Biochemist: The target is a TIGR02757 family protein from Campylobacterota, or possibly one domain of it. The site is a surface of helices and loops, and the binder is a nanobody, numbered sequentially along its chain.

The target sequence: MINIKRKLDKLIKNNIYEINEEKLDPVMIAQKYNDEYIALIAALFAYGNVKAILKFLNSIDYSFFKTGKIPKNLYYRFQTKEDVKEFFKTLYLMKKEFSLNELFLKGYKKENNVIDGLREIIKTIYKINPYNSKGYEFIIGKIPPHKTKGVSPYKRWNMFLRWMVRDTEPDLGIWRGVKKSDLIIPLDTHTHKVSLKLGLLKRKSYDLQSAIELTQNLKKFDPTDPLKYDFALYRIGQFKLNL

The starting nanobody: EVQLVESGGGLVQAGGSLRLFCAASGFTFSDYIMAWLRQAPGKRREWVADIDREGYTDYADSVKDRFTISRDNAKNTVSLQMNSLKPEDTAIYFCARADFDPDSYFLYGGLIPDYWGQGTQVTVSS

This is the structural model for those sequences.
Amino acid sequence: MINIKRKLDKLIKNNIYEINEEKLDPVMIAQKYNDEYIALIAALFAYGNVKAILKFLNSIDYSFFKTGKIPKNLYYRFQTKEDVKEFFKTLYLMKKEFSLNELFLKGYKKENNVIDGLREIIKTIYKINPYNSKGYEFIIGKIPPHKTKGVSPYKRWNMFLRWMVRDTEPDLGIWRGVKKSDLIIPLDTHTHKVSLKLGLLKRKSYDLQSAIELTQNLKKFDPTDPLKYDFALYRIGQFKLNL
Amino acid sequence: EVQLVESGGGLVQAGGSLRLFCAASGFTFSDYIMAWLRQAPGKRREWVADIDREGYTDYADSVKDRFTISRDNAKNTVSLQMNSLKPEDTAIYFCARADFDPDSYFLYGGLIPDYWGQGTQVTVSS
């Protein structure tokens, strides 16, 4: 534990967050626009090949949030053109009425539980537009159930929360009222494997409970900002670094 | 009925190249995500590469930059170009039709193969 903390702290100190043409990341879109709704689009489409993700995200005319001219001919991987159009329509309608930060707080503040906050946002998304398809459900996810074992880690949603709440590079820090210590690590399969290998995680199931367990162990390293270690763990897995 | 027939397997020396080919019938090929899976002796079947309806590809880390998946919707075929082959690539290779499940969060963005062929053997000698 102490040796692992020292190694992770060294990776963070060496500025492993640098993002450029060789180290692309969807957070680049969120940074460019500095808007919670555009950040949500960037986070939710962040699956598959990063170059394909960025090509898609850069093709969007985000002025539709002001004009109401919803893009009709965009698609990405599992989403049809109709799925993408309906999702953007939902976000357009939602932005006219809601702050995502305030919706999140409505659920979050009850028990300082970020999953309760996500539940509020996701319920609202489904309420605004009755459209339904497999592609639409995939991009948004299910309304979180009241259990954590055998449940999705909500990786893309937790990445969005990291971007909104943490205020150090590469994150944006544009939300208020949410503690960094309450965030859950955006657990993907690479970070899961690395964390098991490093002994930071014992639960072999790839689920929300494992994301919570890893986050609790990272809190032992930094109780106020456990997610500062997220990118260091990702880089170890991405570049197959041995520790 | 759905049929997927793989071909192009064989014996090749390490560092060599091989092209696998899959002929598909019995479904509207252009509507589906296609994938290559492989199974080495004594191991679980693993995902190698996939290509969606619009041509976007994704690869397992172990084959990235060495393998290229492609599709021809006019001929109902999917191919896997395998370069810089290693002994670790020795496996039976399966062409698969895939769907996605909104509830799945496990494999490669939620892909679940629903049909696969008999497979073709690839053997890479050291």

Structural biologist: Every structure and change in binding here is computed, with nothing measured at the bench.

Biochemist: The first trial puts isoleucine in place of Glu54, in the binder's CDR2. Can it out-bind the start?

Structural biologist: The start has no reliable pose, so the glutamate's contacts are unknown. No, the variant is predicted to fall short. Its placement is also uncertain, leaving no contacts to explain why.

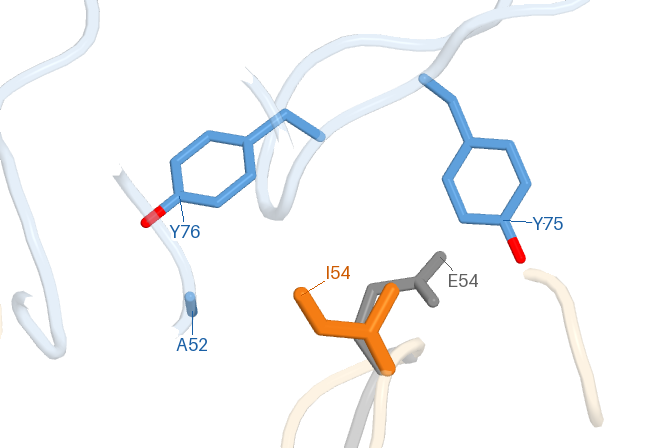
Isoleucine in place of Glu54, with the old binder overlaid on the new pose: old side chain gray, new one orange, and target Ala52, Tyr75 and Tyr76 blue. Each close-up shows one of several predicted models, with close polar atoms joined by dashes; only those that persist from model to model count as bonds in the text.

Biochemist: Weaker or stronger: the binder with valine in place of Gly110, in CDR3?

Structural biologist: Again, the old contacts are unknown. Weaker, by prediction, and still without a dependable pose. Valine may restrict a loop that needs glycine's flexibility, but that is conjecture.

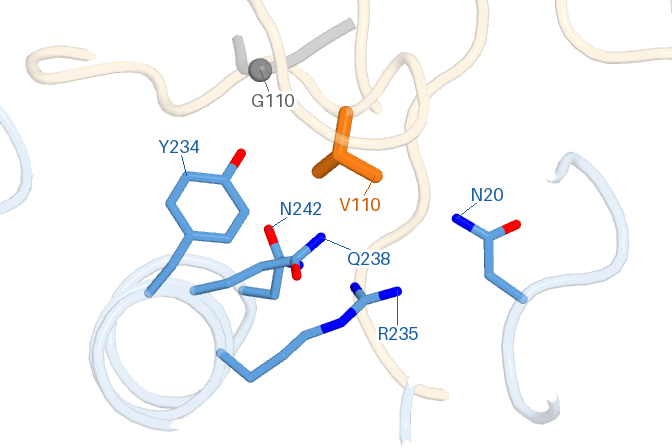
Valine in place of Gly110, with the old binder overlaid on the new pose, near target Tyr234, Arg235 and Gln238.

Biochemist: Does tryptophan in place of Tyr105, also in CDR3, strengthen or weaken binding?

Structural biologist: The tyrosine's partners cannot be assigned. The edit is predicted to strengthen binding, and this becomes the running best. A credible pose emerges, with Trp105 against the target's Gly150, Val151, Ser152, Pro153 and Tyr206, hydrogen bonding to the backbone of that tyrosine. The larger ring probably covers these loops well enough to anchor CDR3.

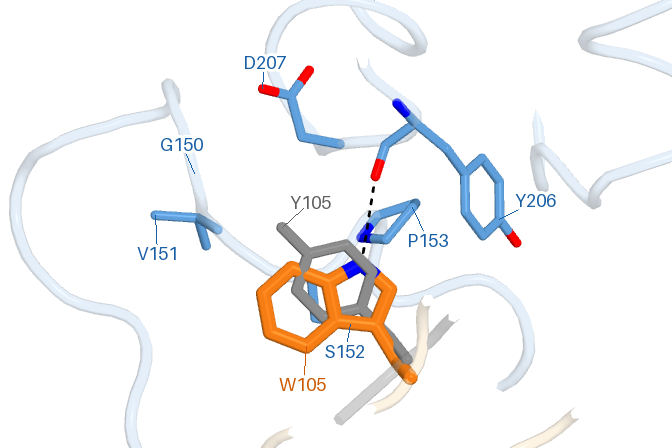
Tryptophan in place of Tyr105, beside target Gly150 to Pro153, Tyr206 and Asp207.

Biochemist: Keeping that tryptophan, is binding better with glutamine in place of Thr57, in CDR2?

Structural biologist: The threonine only grazes the target's Asn49. Not better; predicted binding is about the same, so threonine stays. Gln57 hydrogen bonds to that asparagine through backbone, which may explain why the side chain matters little.

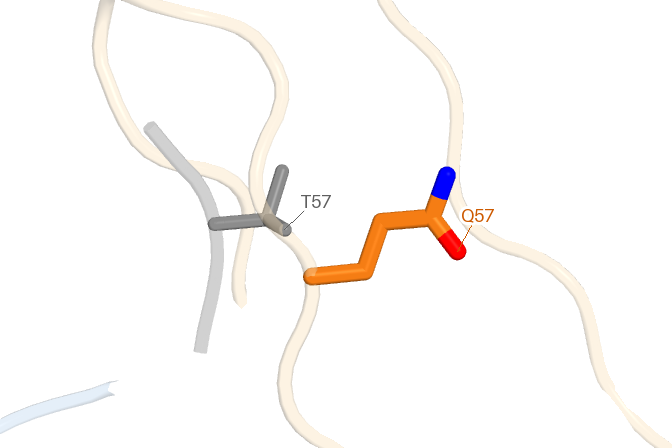
Glutamine in place of Thr57, with no target residue close enough to draw.

Biochemist: Should I prioritize a binder with glutamate in place of Asp50 and isoleucine in place of Leu111?

Structural biologist: Asp50, in CDR2, forms a salt bridge with the target's Arg77, while Leu111, in CDR3, rests on the target's Phe78. No, deprioritize it; predicted binding falls sharply and the pose becomes unreliable. A longer acid could misalign the bridge, or altered branching could spoil the packing, but the two effects cannot be separated.

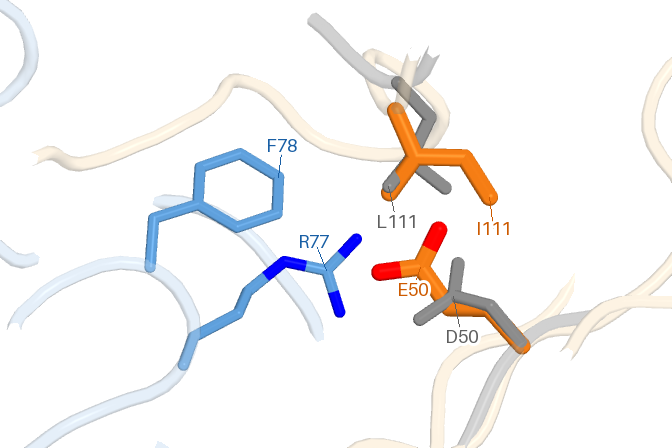
Glutamate in place of Asp50 and isoleucine in place of Leu111, overlaid on the earlier pose near target Arg77 and Phe78.

Biochemist: Can tryptophan in place of Phe100, in CDR3, beat the running best?

Structural biologist: Phe100 nestles among the target's Phe78, Lys134, Gly135 and Phe138, with a backbone hydrogen bond to that lysine. No, the variant is predicted to fall far short, with no settled pose. The larger ring may simply not fit this aromatic patch.

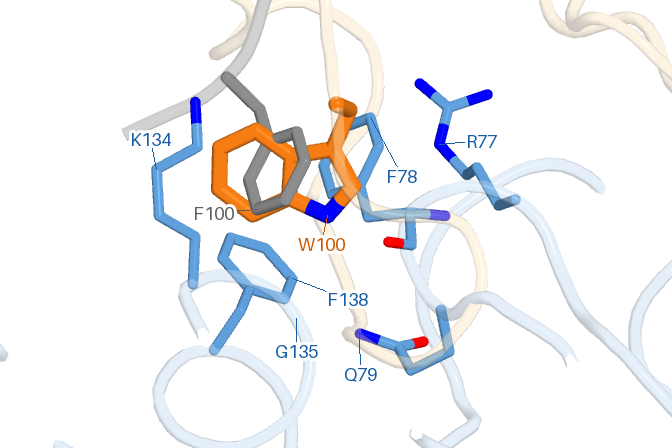
Tryptophan in place of Phe100, overlaid on the earlier pose among target Phe78, Lys134, Gly135 and Phe138.

Biochemist: Weaker or stronger with methionine in place of the binder's Pro102?

Structural biologist: This CDR3 proline lies against the target's Lys134, Glu137 and Phe138, along a helix. Much weaker, as modelled, and the new contacts are uncertain. Methionine is hydrophobic too, so proline's compact shape or its constraint on the backbone may be what counts.

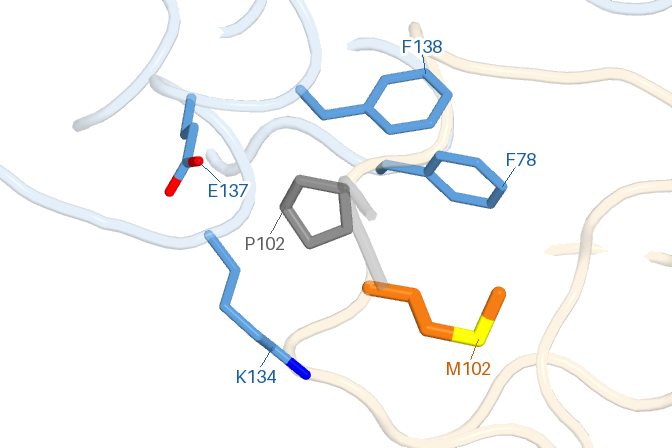
Methionine in place of Pro102, overlaid on the earlier pose beside target Lys134, Glu137 and Phe138.

Biochemist: And does glycine in place of Pro102 strengthen or weaken binding?

Structural biologist: That removes the ring lying on the same helix. It is predicted to weaken binding greatly, leaving no trustworthy pose. Excess bulk cannot explain this one; lost packing and a floppier loop could.

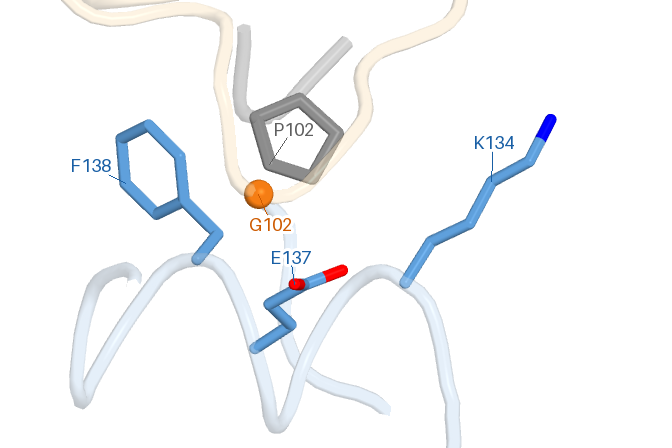
Glycine in place of Pro102, beside target Lys134, Glu137 and Phe138.

Biochemist: Is binding better with tyrosines in place of both Pro102 and Asp103 in CDR3?

Structural biologist: Beside the proline's helix contact, Asp103 pairs with the target's Lys142, though it also sits near the like-charged Glu137 there. No, computed binding is far worse, and the pose is unresolved. Losing proline could suffice, so this says little about the aspartate.

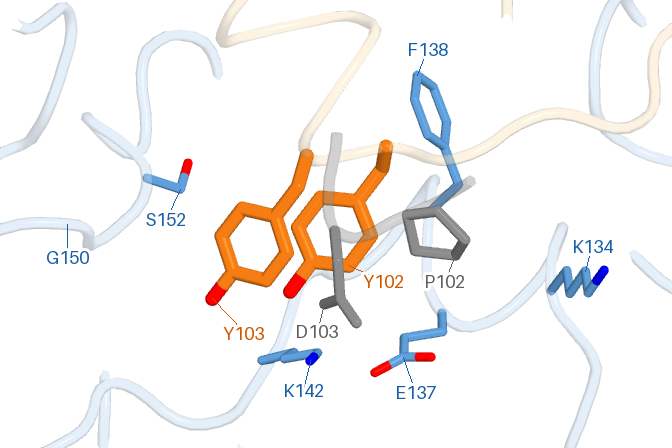
Tyrosines in place of Pro102 and Asp103, near target Lys134, Glu137, Phe138 and Lys142.

Biochemist: Should I prioritize methionine in place of the binder's Phe100?

Structural biologist: That ring contacts both Phe78 and Phe138 on the target. No; expected binding drops steeply, and the binder cannot be placed reliably. A flexible hydrophobic chain apparently cannot stand in for the flat phenyl ring.

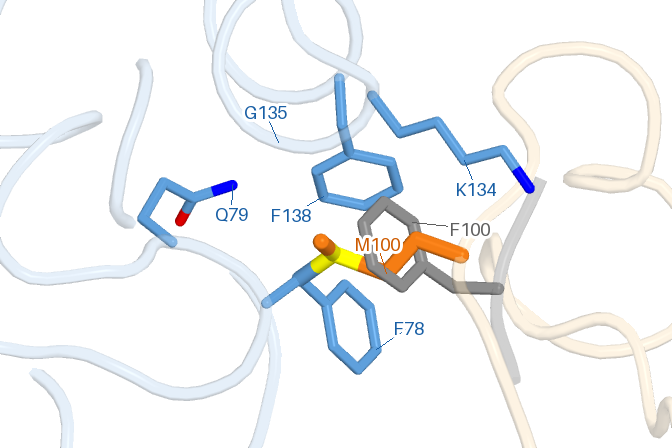
Methionine in place of Phe100, among target Phe78, Lys134, Gly135 and Phe138.

Biochemist: Can a binder with tyrosine in place of Asp52 and aspartate in place of Phe100 out-bind the running best?

Structural biologist: Asp52, in CDR2, just brushes the target's Arg77, while Phe100 occupies the aromatic patch. No, it falls far short in prediction, without a convincing pose. Burying a charge in that patch is probably costly, although the tyrosine's share is unknown.

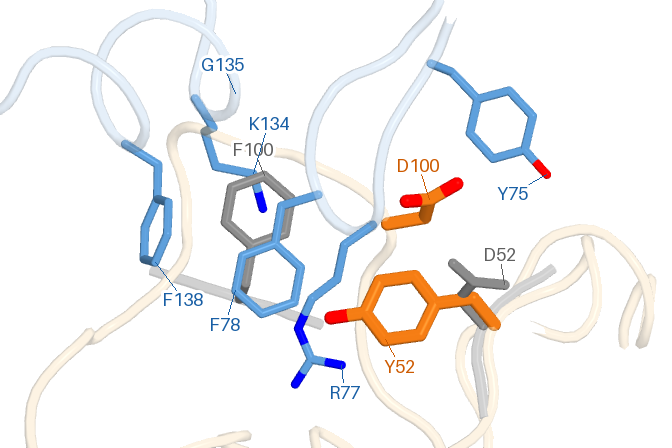
Tyrosine in place of Asp52 and aspartate in place of Phe100, overlaid on the earlier pose near target Tyr75, Arg77, Phe78 and Phe138.

Biochemist: Weaker or stronger with glutamate in place of Tyr56, in CDR2?

Structural biologist: The tyrosine leans on the target's Ala52 and Lys55, both in a helix. Far weaker, the prediction says, with no clear placement. An acid near lysine looks attractive, but this spot seems to need a ring covering the alanine and the lysine's hydrocarbon stem.

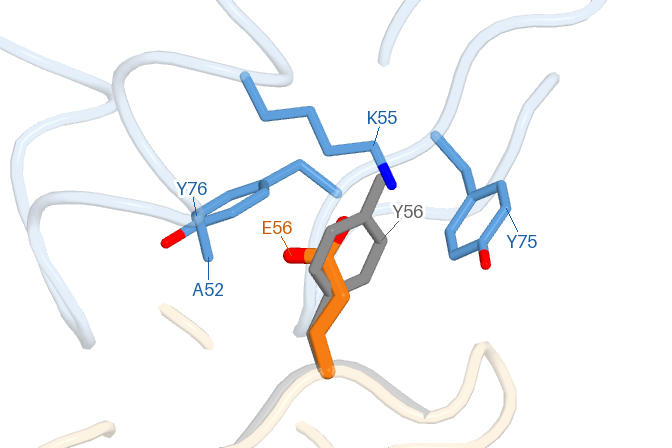
Glutamate in place of Tyr56, overlaid on the earlier pose near target Ala52, Lys55 and Tyr75.

Biochemist: Does glutamate in place of the binder's Trp105 strengthen or weaken binding?

Structural biologist: The tryptophan spans the target's Gly150 to Pro153 and Tyr206. The edit is predicted to weaken binding, and the pose turns doubtful. Glutamate presumably lacks the broad surface those loops accommodate.

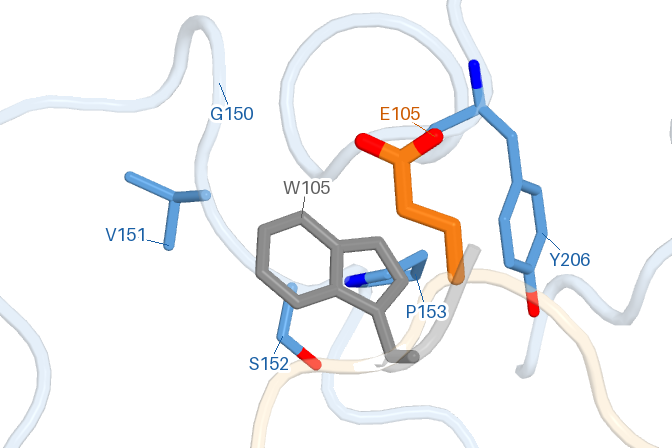
Glutamate in place of Trp105, beside target Gly150 to Pro153 and Tyr206.

Biochemist: Is binding better with glutamine in place of Trp105?

Structural biologist: Besides that packing, the tryptophan hydrogen bonds to the backbone of the target's Tyr206. No, modelled binding is much worse, again with an uncertain pose. Glutamine is neutral and can donate a hydrogen bond, so the missing ring is the likely problem in both variants. The contacts don't explain why glutamine fares worse.

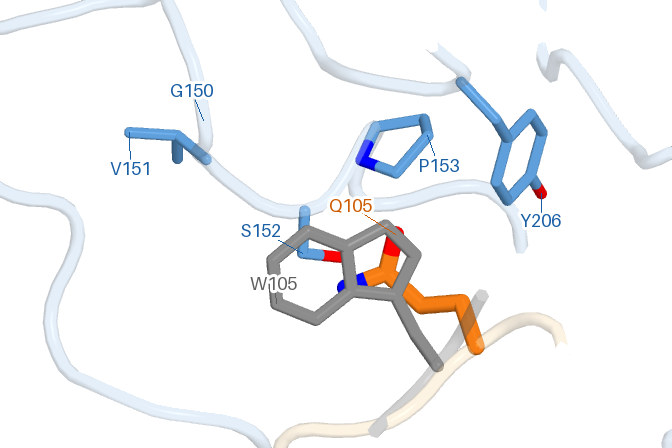
Glutamine in place of Trp105, beside target Gly150 to Pro153 and Tyr206.

Biochemist: Should I prioritize glycine in place of Glu54 together with leucine in place of Asp58, both in CDR2?

Structural biologist: In the running best, Glu54 rests against the target's Tyr75 and hydrogen bonds to it, while Asp58 hardly reaches the target's Gly48. Yes, prioritize it; predicted binding rises greatly, and both edits carry forward. Leu58 settles onto the target's Gly48 and Asn49, Gly54 makes no consistent contact, and the binder's Leu111 loses its contact with the target's Phe78. Leucine may be easier to bury against that loop than aspartate, but this trial alone cannot assign credit.

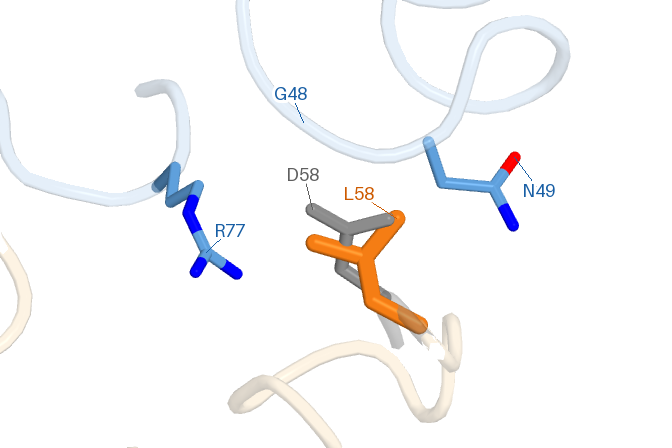
Leucine in place of Asp58, near target Gly48, Asn49 and Arg77.

Biochemist: With glutamate back in place of Gly54, can the binder outdo the running best?

Structural biologist: The glycine has no stable partner on the target. Yes, it is predicted to bind better, and becomes the running best. Glu54 forms a salt bridge with the target's Lys55 and a hydrogen bond to its Tyr75, which likely explains the gain. Since leucine is now the only edit left from the previous pair, that large improvement traces to Leu58.

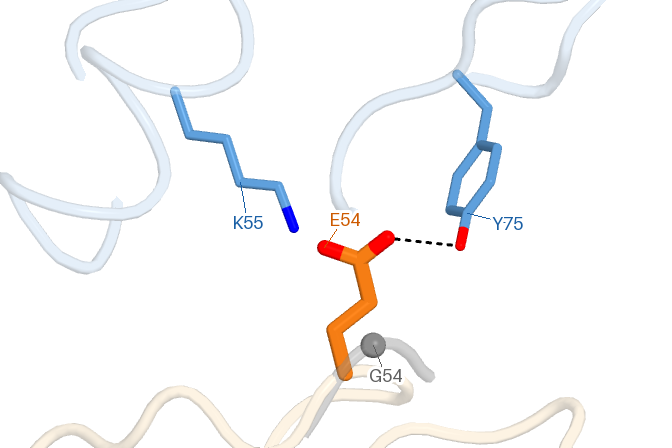
Glutamate in place of Gly54, beside target Lys55 and Tyr75.

Biochemist: Which design ranks best overall?

Structural biologist: That one, with leucine in place of Asp58 and tryptophan in place of Tyr105. It is predicted to bind far better than the start, with a confidently modelled interface.

Its sequence: EVQLVESGGGLVQAGGSLRLFCAASGFTFSDYIMAWLRQAPGKRREWVADIDREGYTLYADSVKDRFTISRDNAKNTVSLQMNSLKPEDTAIYFCARADFDPDSWFLYGGLIPDYWGQGTQVTVSS

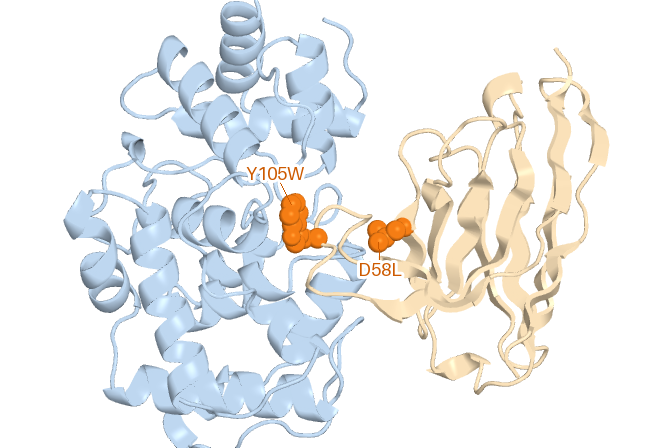
The whole final complex, with the target pale blue, the binder pale orange, and the binder's Leu58 and Trp105 as orange spheres.

Biochemist: So what does this target want from a binder?

Structural biologist: In CDR3, the predictions favor tryptophan at 105 against the loops bearing the target's Pro153 and Tyr206, phenylalanine at 100 against its Phe78 and Phe138, and proline at 102 on the adjoining helix. In CDR2, they favor leucine at 58 over the target's Gly48 and Asn49, tyrosine at 56 on its Ala52 and Lys55, and glutamate at 54 reaching its Lys55 and Tyr75.

The binder's Asp50, Asp99 and Asp103 also form modelled salt bridges with the target's Arg77, Lys134 and Lys142, respectively, though none is tested alone. Despite those basic partners, the predictions argue against trading the binder's contact rings for acids or flexible chains, enlarging the ring at 100, or giving up the proline at 102.